# Editing a nanobody against a DUF596 protein

Our target is a DUF596 domain-containing protein from Burkholderiaceae: MLSDYRYKFIVSYVDGMALDAVWLYIQDDAGDYFERKSLFLWVLRGLLDERVIVAGKHGRQFSEKVDEIANMFESAFPESESGLDDGIWFFSEACPAGIGWIGQDGNVYWT

Our starting nanobody, numbered sequentially like the target, is: QVQLVESGGGLVQPGGSLRLSCAASGFALSSFRMTWVRQAPGKGPEWIATISRSGSALYDDSTKGRFTISRDNAKNTLYLQMTSLKPEDTALYYCAKDAALGPRRFPRPGDYRGPGTQVTVSS

Folding the sequences together gives this model.
């Protein structure tokens, strides 16, 4: 779990980027791979809960609840760090969803 | 000190080819994810391609099939092979260390990037 200041800094820093950026910029905020996975999922839930992003894949925006989307990621997440292939995994068929950022105009900007 | 220096740009006719190089110093290319980005006058930065430490590559759709990212770890150099060049490919091309993937990408103040090499595609 990040401090409120650190969370807001991370969200600002990755604004408009794909999920691999979230993974990249939290690497120093937790210890081992399992802890960093847990932190990633916590940030993902935060972004979805706050309606900063939406999830989607294959041209479909997900209507699933935040917990359902997070559970998809937890189940699909690689068992080891090498499986993420420096974040390429987030763009693969094995990844359950990509994200779109909700702009001030209400439009969704897909990554 | 970390440094990236691009070269190989120039003026080329539509349909032509160029190979861009990015020479790295101060770190081993093989230890980091590496990315090519371009920026045309009056436009924001555009992500082109990324290569992982394992050698897996991901490409922007607009250049997929025409551009190939690769690296030579012995020379500590990253490459972008460009073919079937179009006027729309005219831009400043630069490489970046540890850059995040996807649209709206541009180096942040903490990211290392080179000064870039100009590619101009014109009749």
């Amino acid at each position: 779990m990040l401090s409120d200041y650190r969370y807001k800094f991370i969200v600002s820093y990755v604004d408009g980027m794909a999920l691999d950026a979230v993974w990249l910029y939290i690497q120093d905020d937790a210890g081992d791979y399992f802890e960093r996975k847990s932190l990633f999922l916590w940030v993902l839930r935060g972004l979805l809960d706050e309606r900063v992003i939406v999830a989607g894949k294959h041209g479909r925006q997900f209507s699933e609840k935040v917990d359902e989307i997070a559970n998809m990621f937890e189940s699909a997440f690689p068992e080891s760090e090498s499986g993420l292939d420096d974040g390429i995994w987030f763009f693969s068929e094995a990844c359950p969803a990509g994200i779109g950022w909700i702009g001030q105009d209400g439009n969704v900007y897909w990554t | 000190q970390v440094q990236l220096v691009e070269s190989g740009g120039g003026l080329v006719q539509p349909g032509g080819s160029l190979r861009l190089s990015c020479a790295a110093s101060g770190f081993a290319l093989s230890s980091f994810r590496m990315t090519w980005v371009r920026q045309a006058p009056g436009k924001g930065p555009e992500w082109i391609a990324t290569i992982s430490r394992s050698g897996s590559a991901l490409y922007d759709d607009s250049t997929k099939g025409r551009f190939t990212i690769s690296r030579d770890n012995a020379k500590n150099t990253l490459y972008l092979q460009m073919t079937s060049l179009k006027p729309e490919d005219t831009a400043l091309y630069y490489c970046a260390k540890d850059a995040a993937l996807g649209p709206r990408r541009f180096p942040r103040p903490g990211d290392y990037r080179g000064p870039g090499t100009q590619v101009t595609v014109s009749s």

All the structures and binding effects that follow are computed, and none is measured.

1. We begin with S52N/L58I, both in the nanobody's CDR2, and predicted affinity falls sharply. In the starting design, Ser52 hydrogen-bonds to the target's Asp85, and Leu58 rests against the target's Phe91. The mutant has no reliable binding pose. Asparagine may be too large for the serine's place, but we cannot separate the two edits.

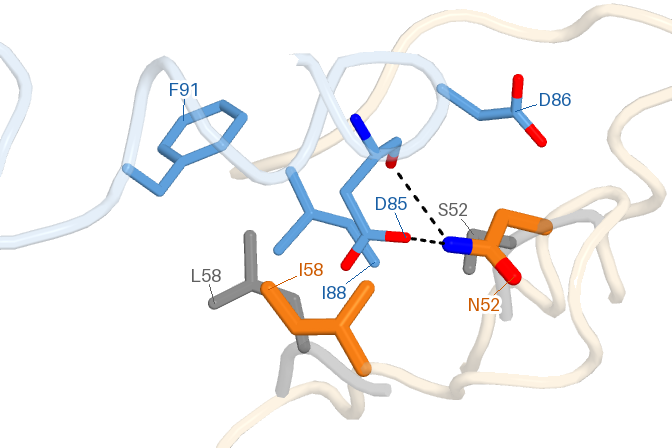
S52N/L58I near target Asp85, Asp86 and Phe91, with old side chains gray, new ones orange and target residues blue. Dashes in these pictures mark polar contacts in a single prediction; the text counts only contacts that most of the models share.

2. R53Y/D98V, spanning CDR2 and CDR3, is predicted to be strongly deleterious. Arg53 forms a salt bridge with the target's Asp86, whereas Asp98 only grazes the target's Leu24 and Tyr25. The mutant cannot be placed with confidence, but tyrosine has no positive charge, so losing that bridge is a plausible cost.

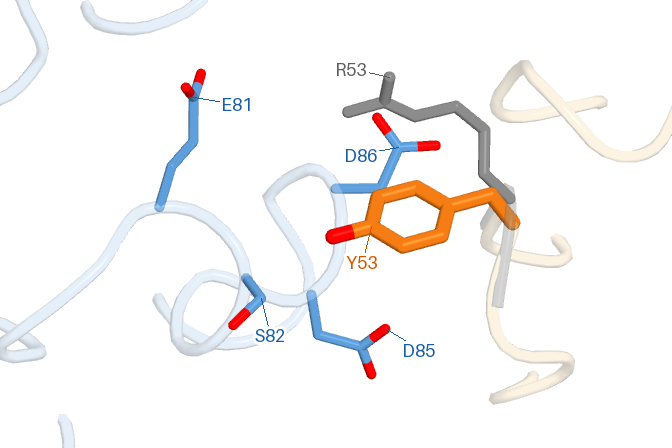
R53Y beside target Glu81, Ser82, Asp85 and Asp86.

3. With R53V/L58F, predicted affinity decreases steeply. Valine cannot pair with the charge of target Asp86 either, and phenylalanine adds bulk where Leu58 meets target Phe91. No dependable pose emerges, although two mutants now suggest that the arginine matters.

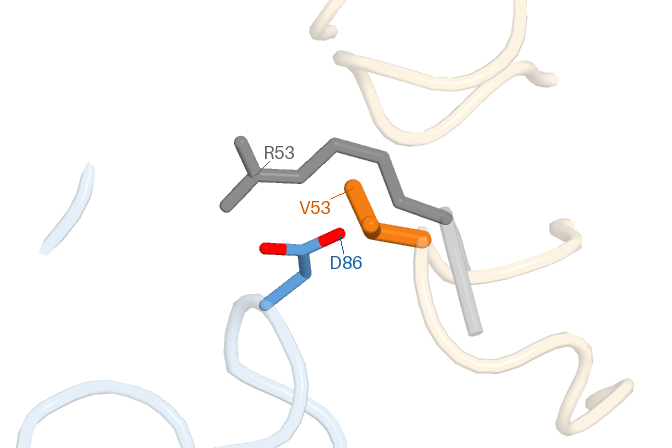
R53V next to target Asp86.

4. R33L/L101I, in CDR1 and CDR3, is predicted to improve binding. Leu33 stays against target Asp86, giving up arginine's hydrogen bond to that residue's backbone and its salt bridge with target Asp20. Ile101 keeps leucine's backbone hydrogen bond to Asp20 and its contact with target Phe91, and also reaches target Gly87 and Ile88. Better nonpolar packing may outweigh the lost polar contacts. We carry both edits forward, and this mutant becomes the parent sequence.

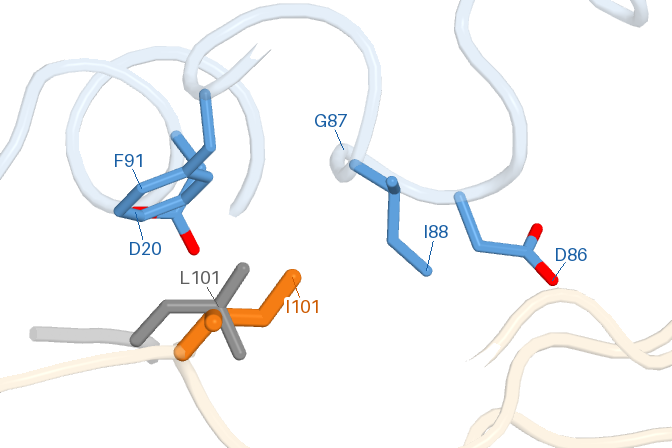
L101I among target Asp20, Gly87, Ile88 and Phe91.

5. Back in CDR2, S56L/L58I makes predicted affinity fall substantially. Ile58 touches target Ile88 and Phe91 just as leucine does, and the nanobody's Pro103 gains a contact with target Thr111. Leu56, however, replaces serine's hydrogen bond to target Asp85 with simple packing. Covering a carboxylate with hydrocarbon while removing its partner is the likelier problem.

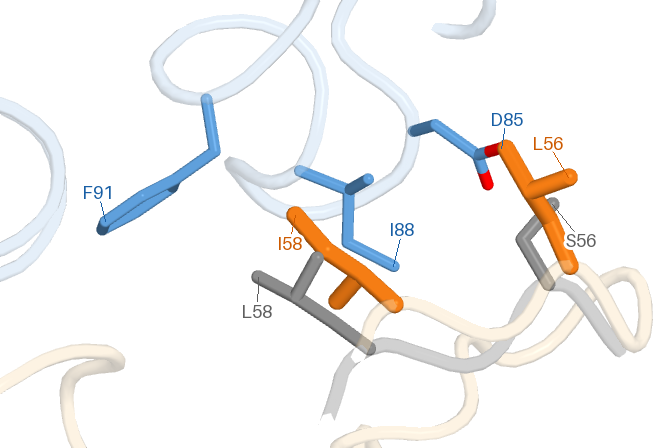
S56L/L58I alongside target Asp85, Ile88 and Phe91.

6. S52V/I101F is predicted to impair binding. Phe101 contacts the same target residues as isoleucine and preserves the backbone hydrogen bond. Val52 still lies against target Asp85, Asp86 and Ile88, but has no hydroxyl to offer Asp85. That missing bond is the visible difference, though the larger ring at 101 could also contribute.

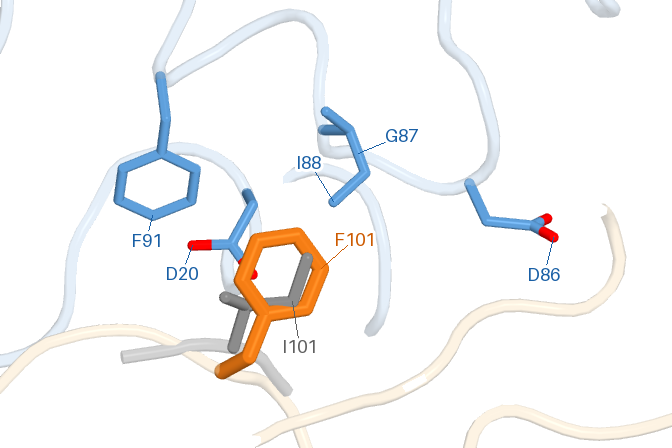
I101F with target Asp20, Gly87, Ile88 and Phe91.

7. For L33Y/R108K, in CDR1 and CDR3, predicted affinity decreases greatly. In the parent sequence, Leu33 touches target Asp86, while Arg108 hydrogen-bonds to target Tyr13 and lies against both it and target Tyr25. Lysine keeps the charge but lacks arginine's flat guanidinium group, and tyrosine may crowd position 33. Without a trustworthy pose, both explanations remain conjecture.

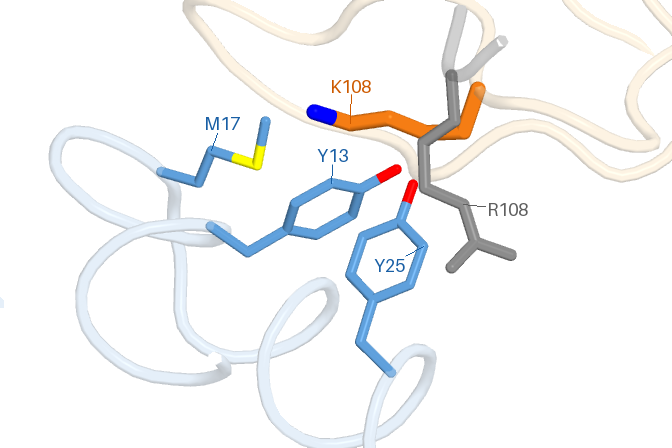
R108K near target Tyr13, Met17 and Tyr25.

8. S54R/I101W, in CDR2 and CDR3, is predicted to be highly deleterious. Arg54 trades serine's hydrogen bond with target Asp85 for one to the backbone of target Ser82. Trp101 retains the nonpolar contacts but loses target Asp20, backbone bond included, and neighbouring Ala100 leaves target Ala21. The bulky indole may displace the loop. A new salt bridge from Arg105 to target Asp20 and a hydrogen bond from Arg108 to target Tyr25 do not compensate.

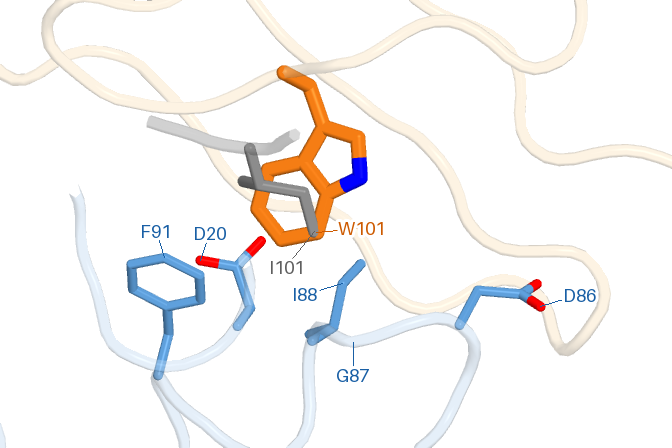
I101W amid target Asp20, Gly87, Ile88 and Phe91.

9. With A100D/R104S, both in CDR3, predicted affinity falls. Ala100 sits against target Ala21, whereas aspartate only brushes target Leu24 and Tyr25. Position 104 exchanges contact with target Gly16 for Met17. A carboxylate probably suits the alanine's small nonpolar site poorly, especially near target Asp20, but either edit could be responsible.

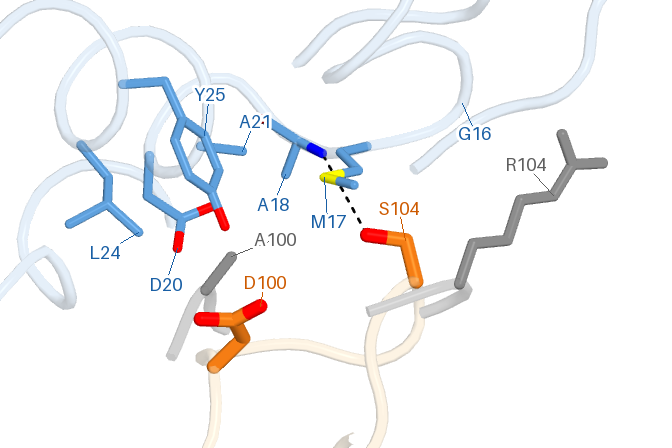
A100D/R104S with target Gly16, Met17, Ala21, Leu24 and Tyr25.

10. R105G/P109F, also in CDR3, is predicted to be beneficial. Arg105 has only a marginal contact with target Met17, and glycine has no lasting one. Position 109 skims target Tyr13 before and after. These contacts do not explain the gain, though adding glycine and removing proline may let the loop settle differently. Both edits join the parent sequence.

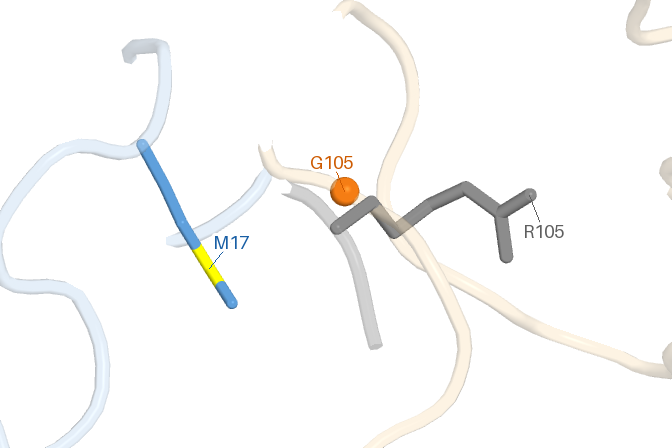
R105G beside target Met17.

11. With L29F/F32H/S54K, across CDR1 and CDR2, predicted affinity rises. Position 29 makes no persistent target contact in either form, and His32 gains just a glancing one with target Asp86. Lys54 gives up serine's bond to target Asp85 to lie against target Ser82 and hydrogen-bond to its backbone. Elsewhere, the nanobody's Asp111 gains a hydrogen bond to target Tyr25. These new bonds may help, but no single edit can take the credit. All three enter the parent sequence.

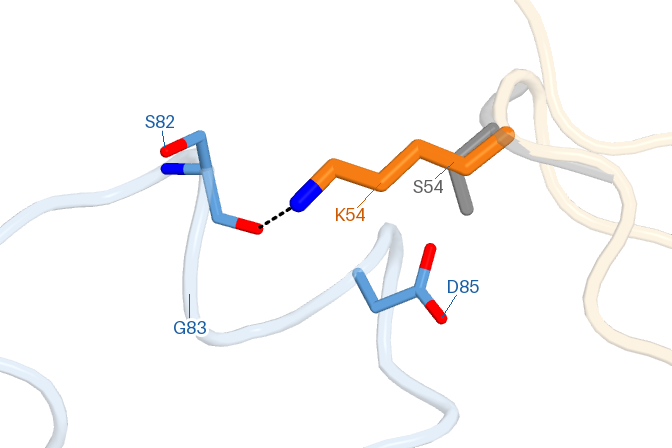
S54K near target Ser82, Gly83 and Asp85.

12. K54R/L58W/I101K is predicted to impair binding severely. Lys54 holds the backbone of target Ser82, while Leu58 and Ile101 share the hydrophobic patch formed by target Ile88 and Phe91. The mutant's placement is uncertain, but bringing both a charge and a large indole to that patch probably disrupts it.

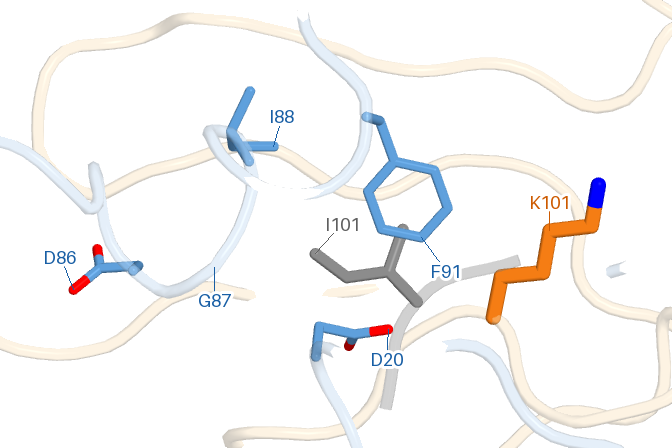
I101K laid onto the parent sequence's pose, near target Asp20, Ile88 and Phe91.

13. For D98N/R108T, predicted affinity falls a long way. Arg108 in the parent sequence bonds to the backbone of target Tyr13 and leans on target Met17, while Asp98 scarcely reaches target Leu24. The mutant adopts another pose, with Asn98 on Met17 and Thr108 on target Trp110. Threonine may be too short to replace the arginine as an anchor.

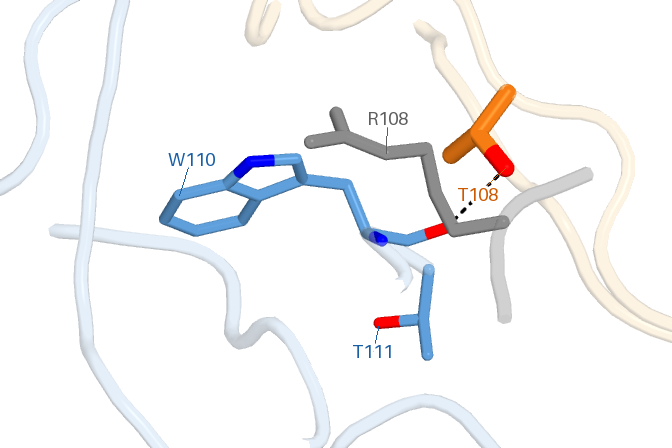
R108T near target Trp110 and Thr111, with the earlier binder laid onto the new pose.

14. H32V/R108P brings a large decrease in predicted affinity. Val32 loses histidine's faint contact with target Asp86. Pro108 cannot donate arginine's hydrogen bond to target Tyr13 and, in a changed pose, merely grazes target Trp110. Since His32 contacts so little, suspicion again falls on removing Arg108.

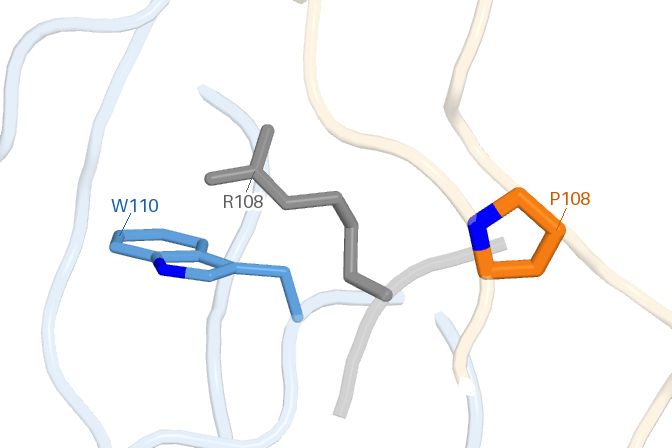
R108P by target Trp110, with the earlier binder overlaid on the new pose.

15. D98R/F109S is predicted to be markedly deleterious. In the parent sequence, Asp98 lies at the fringe of the interface, and the backbone of Phe109 now hydrogen-bonds to target Tyr13. Neither replacement keeps a stable target contact. The pose shifts, and Lys54, Ser56 and Arg104 lose their packing against target Ser82, Ile88 and Gly16, respectively. Such scattered losses suggest that one or both positions help shape CDR3.

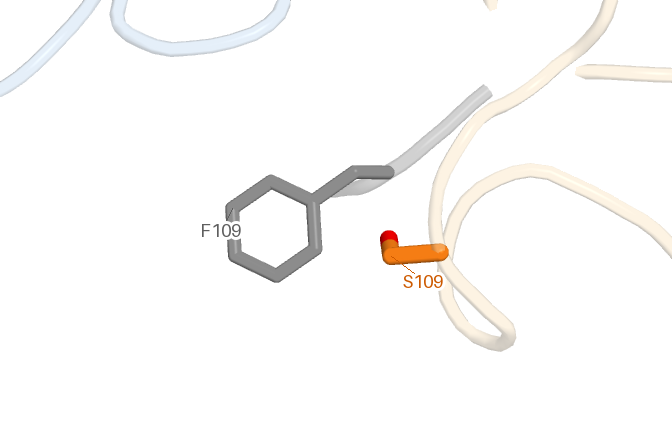
F109S, with the earlier binder laid onto the new pose and no target residue near enough to draw.

16. With R53Y/R108Y/F109Y, predicted affinity decreases sharply. The edits remove Arg53, which pairs with target Asp86, and Arg108, which bonds to target Tyr13, while position 109 only gains a hydroxyl. We have no convincing pose to inspect, but the result agrees with every earlier replacement of these arginines.

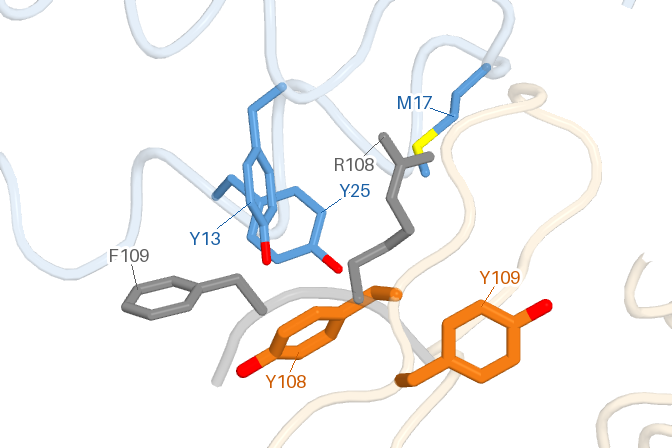
R108Y/F109Y laid onto the parent sequence's pose, beside target Tyr13, Met17 and Tyr25.

17. S52N/S56V is predicted to impair binding greatly. Both serines hydrogen-bond to target Asp85. Valine's side chain cannot do so, and asparagine holds its donor farther from the backbone. The complex is not modelled reliably, but the carboxylate seems to favor two short hydroxyl-bearing partners.

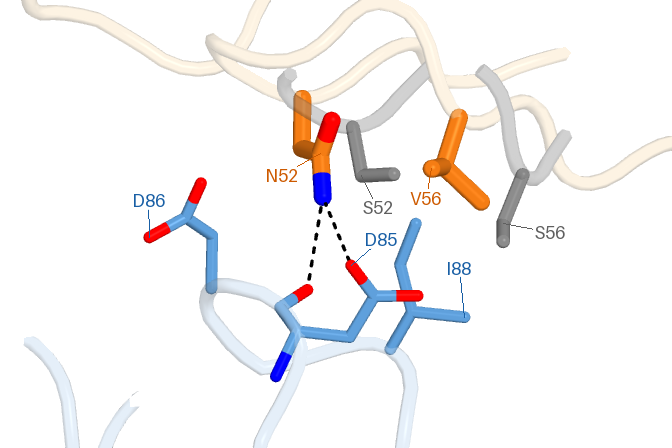
S52N/S56V around target Asp85, Asp86 and Ile88.

18. For S52Y/R108T, predicted affinity falls steeply. A large ring replaces the small serine beside target Asp85, and a short side chain replaces the arginine that reaches target Tyr13 and Met17. No well-defined pose results, perhaps because both parts of the interface are disturbed together.

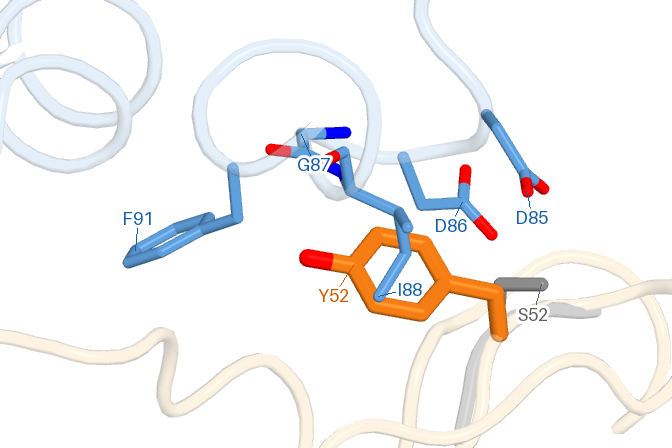
S52Y laid onto the parent sequence's pose, near target Asp85, Asp86 and Ile88.

19. K54S/A100W is predicted to be strongly deleterious. Ser54 returns from target Ser82 to Asp85. Trp100 loses alanine's contacts with target Met17 and Ala21 and only skims target Leu24. Next door, Ile101 loses its backbone bond to target Asp20 and its contact with target Gly87, while Ser56 leaves target Ile88. Earlier parent sequences accommodate Ser54, so crowding by tryptophan is the likelier cause.

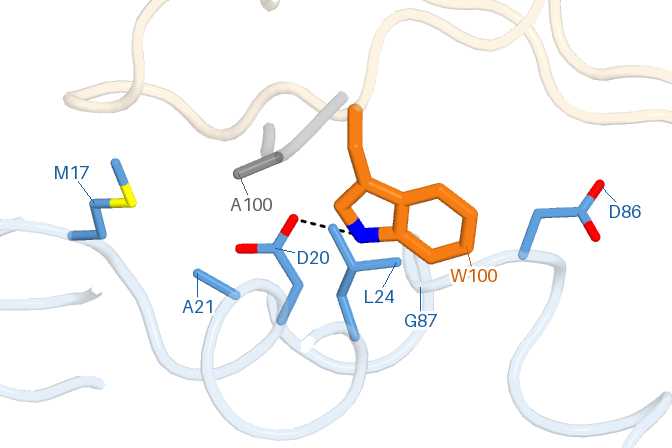
A100W among target Met17, Asp20, Ala21 and Leu24.

The best design overall is mutant 11, which carries L29F/F32H/R33L/S54K/L101I/R105G/P109F and has a far higher predicted affinity than the starting nanobody.

Its sequence is: QVQLVESGGGLVQPGGSLRLSCAASGFAFSSHLMTWVRQAPGKGPEWIATISRKGSALYDDSTKGRFTISRDNAKNTLYLQMTSLKPEDTALYYCAKDAAIGPRGFPRFGDYRGPGTQVTVSS

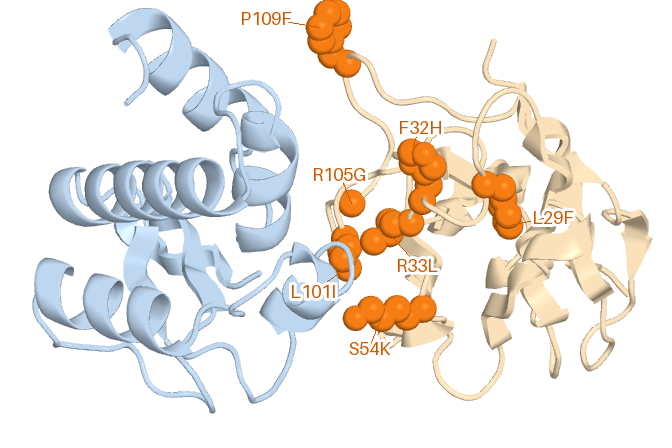
The final complex, with the target pale blue, the nanobody pale orange and side chains that differ from the start as orange spheres.

So what does this target want? In the confidently modelled final interface, CDR2 holds the target's acidic loop. The predictions favor small hydrogen-bond donors, Ser52 and Ser56, for target Asp85, and a positive Arg53 for target Asp86, with Lys54 reaching the backbone of target Ser82. Over target Ile88 and Phe91, they favor the medium-sized aliphatic side chains of Leu58 and Ile101.

In CDR3, they favor a small Ala100 against target Met17 and Ala21, which seems to let the backbone of Ile101 bond to target Asp20. They also favor the long Arg108 at target Tyr13, accompanied by hydrogen bonds from Arg104, Phe109 and Asp111 to target Asp15, Tyr13 and Tyr25, respectively.

Because every mutant combines edits, these preferences are inferences. With that caution, the predictions argue against replacing the serines at 52 and 56 or the arginines at 53 and 108, and against putting tryptophan or a charged side chain at 100 or 101.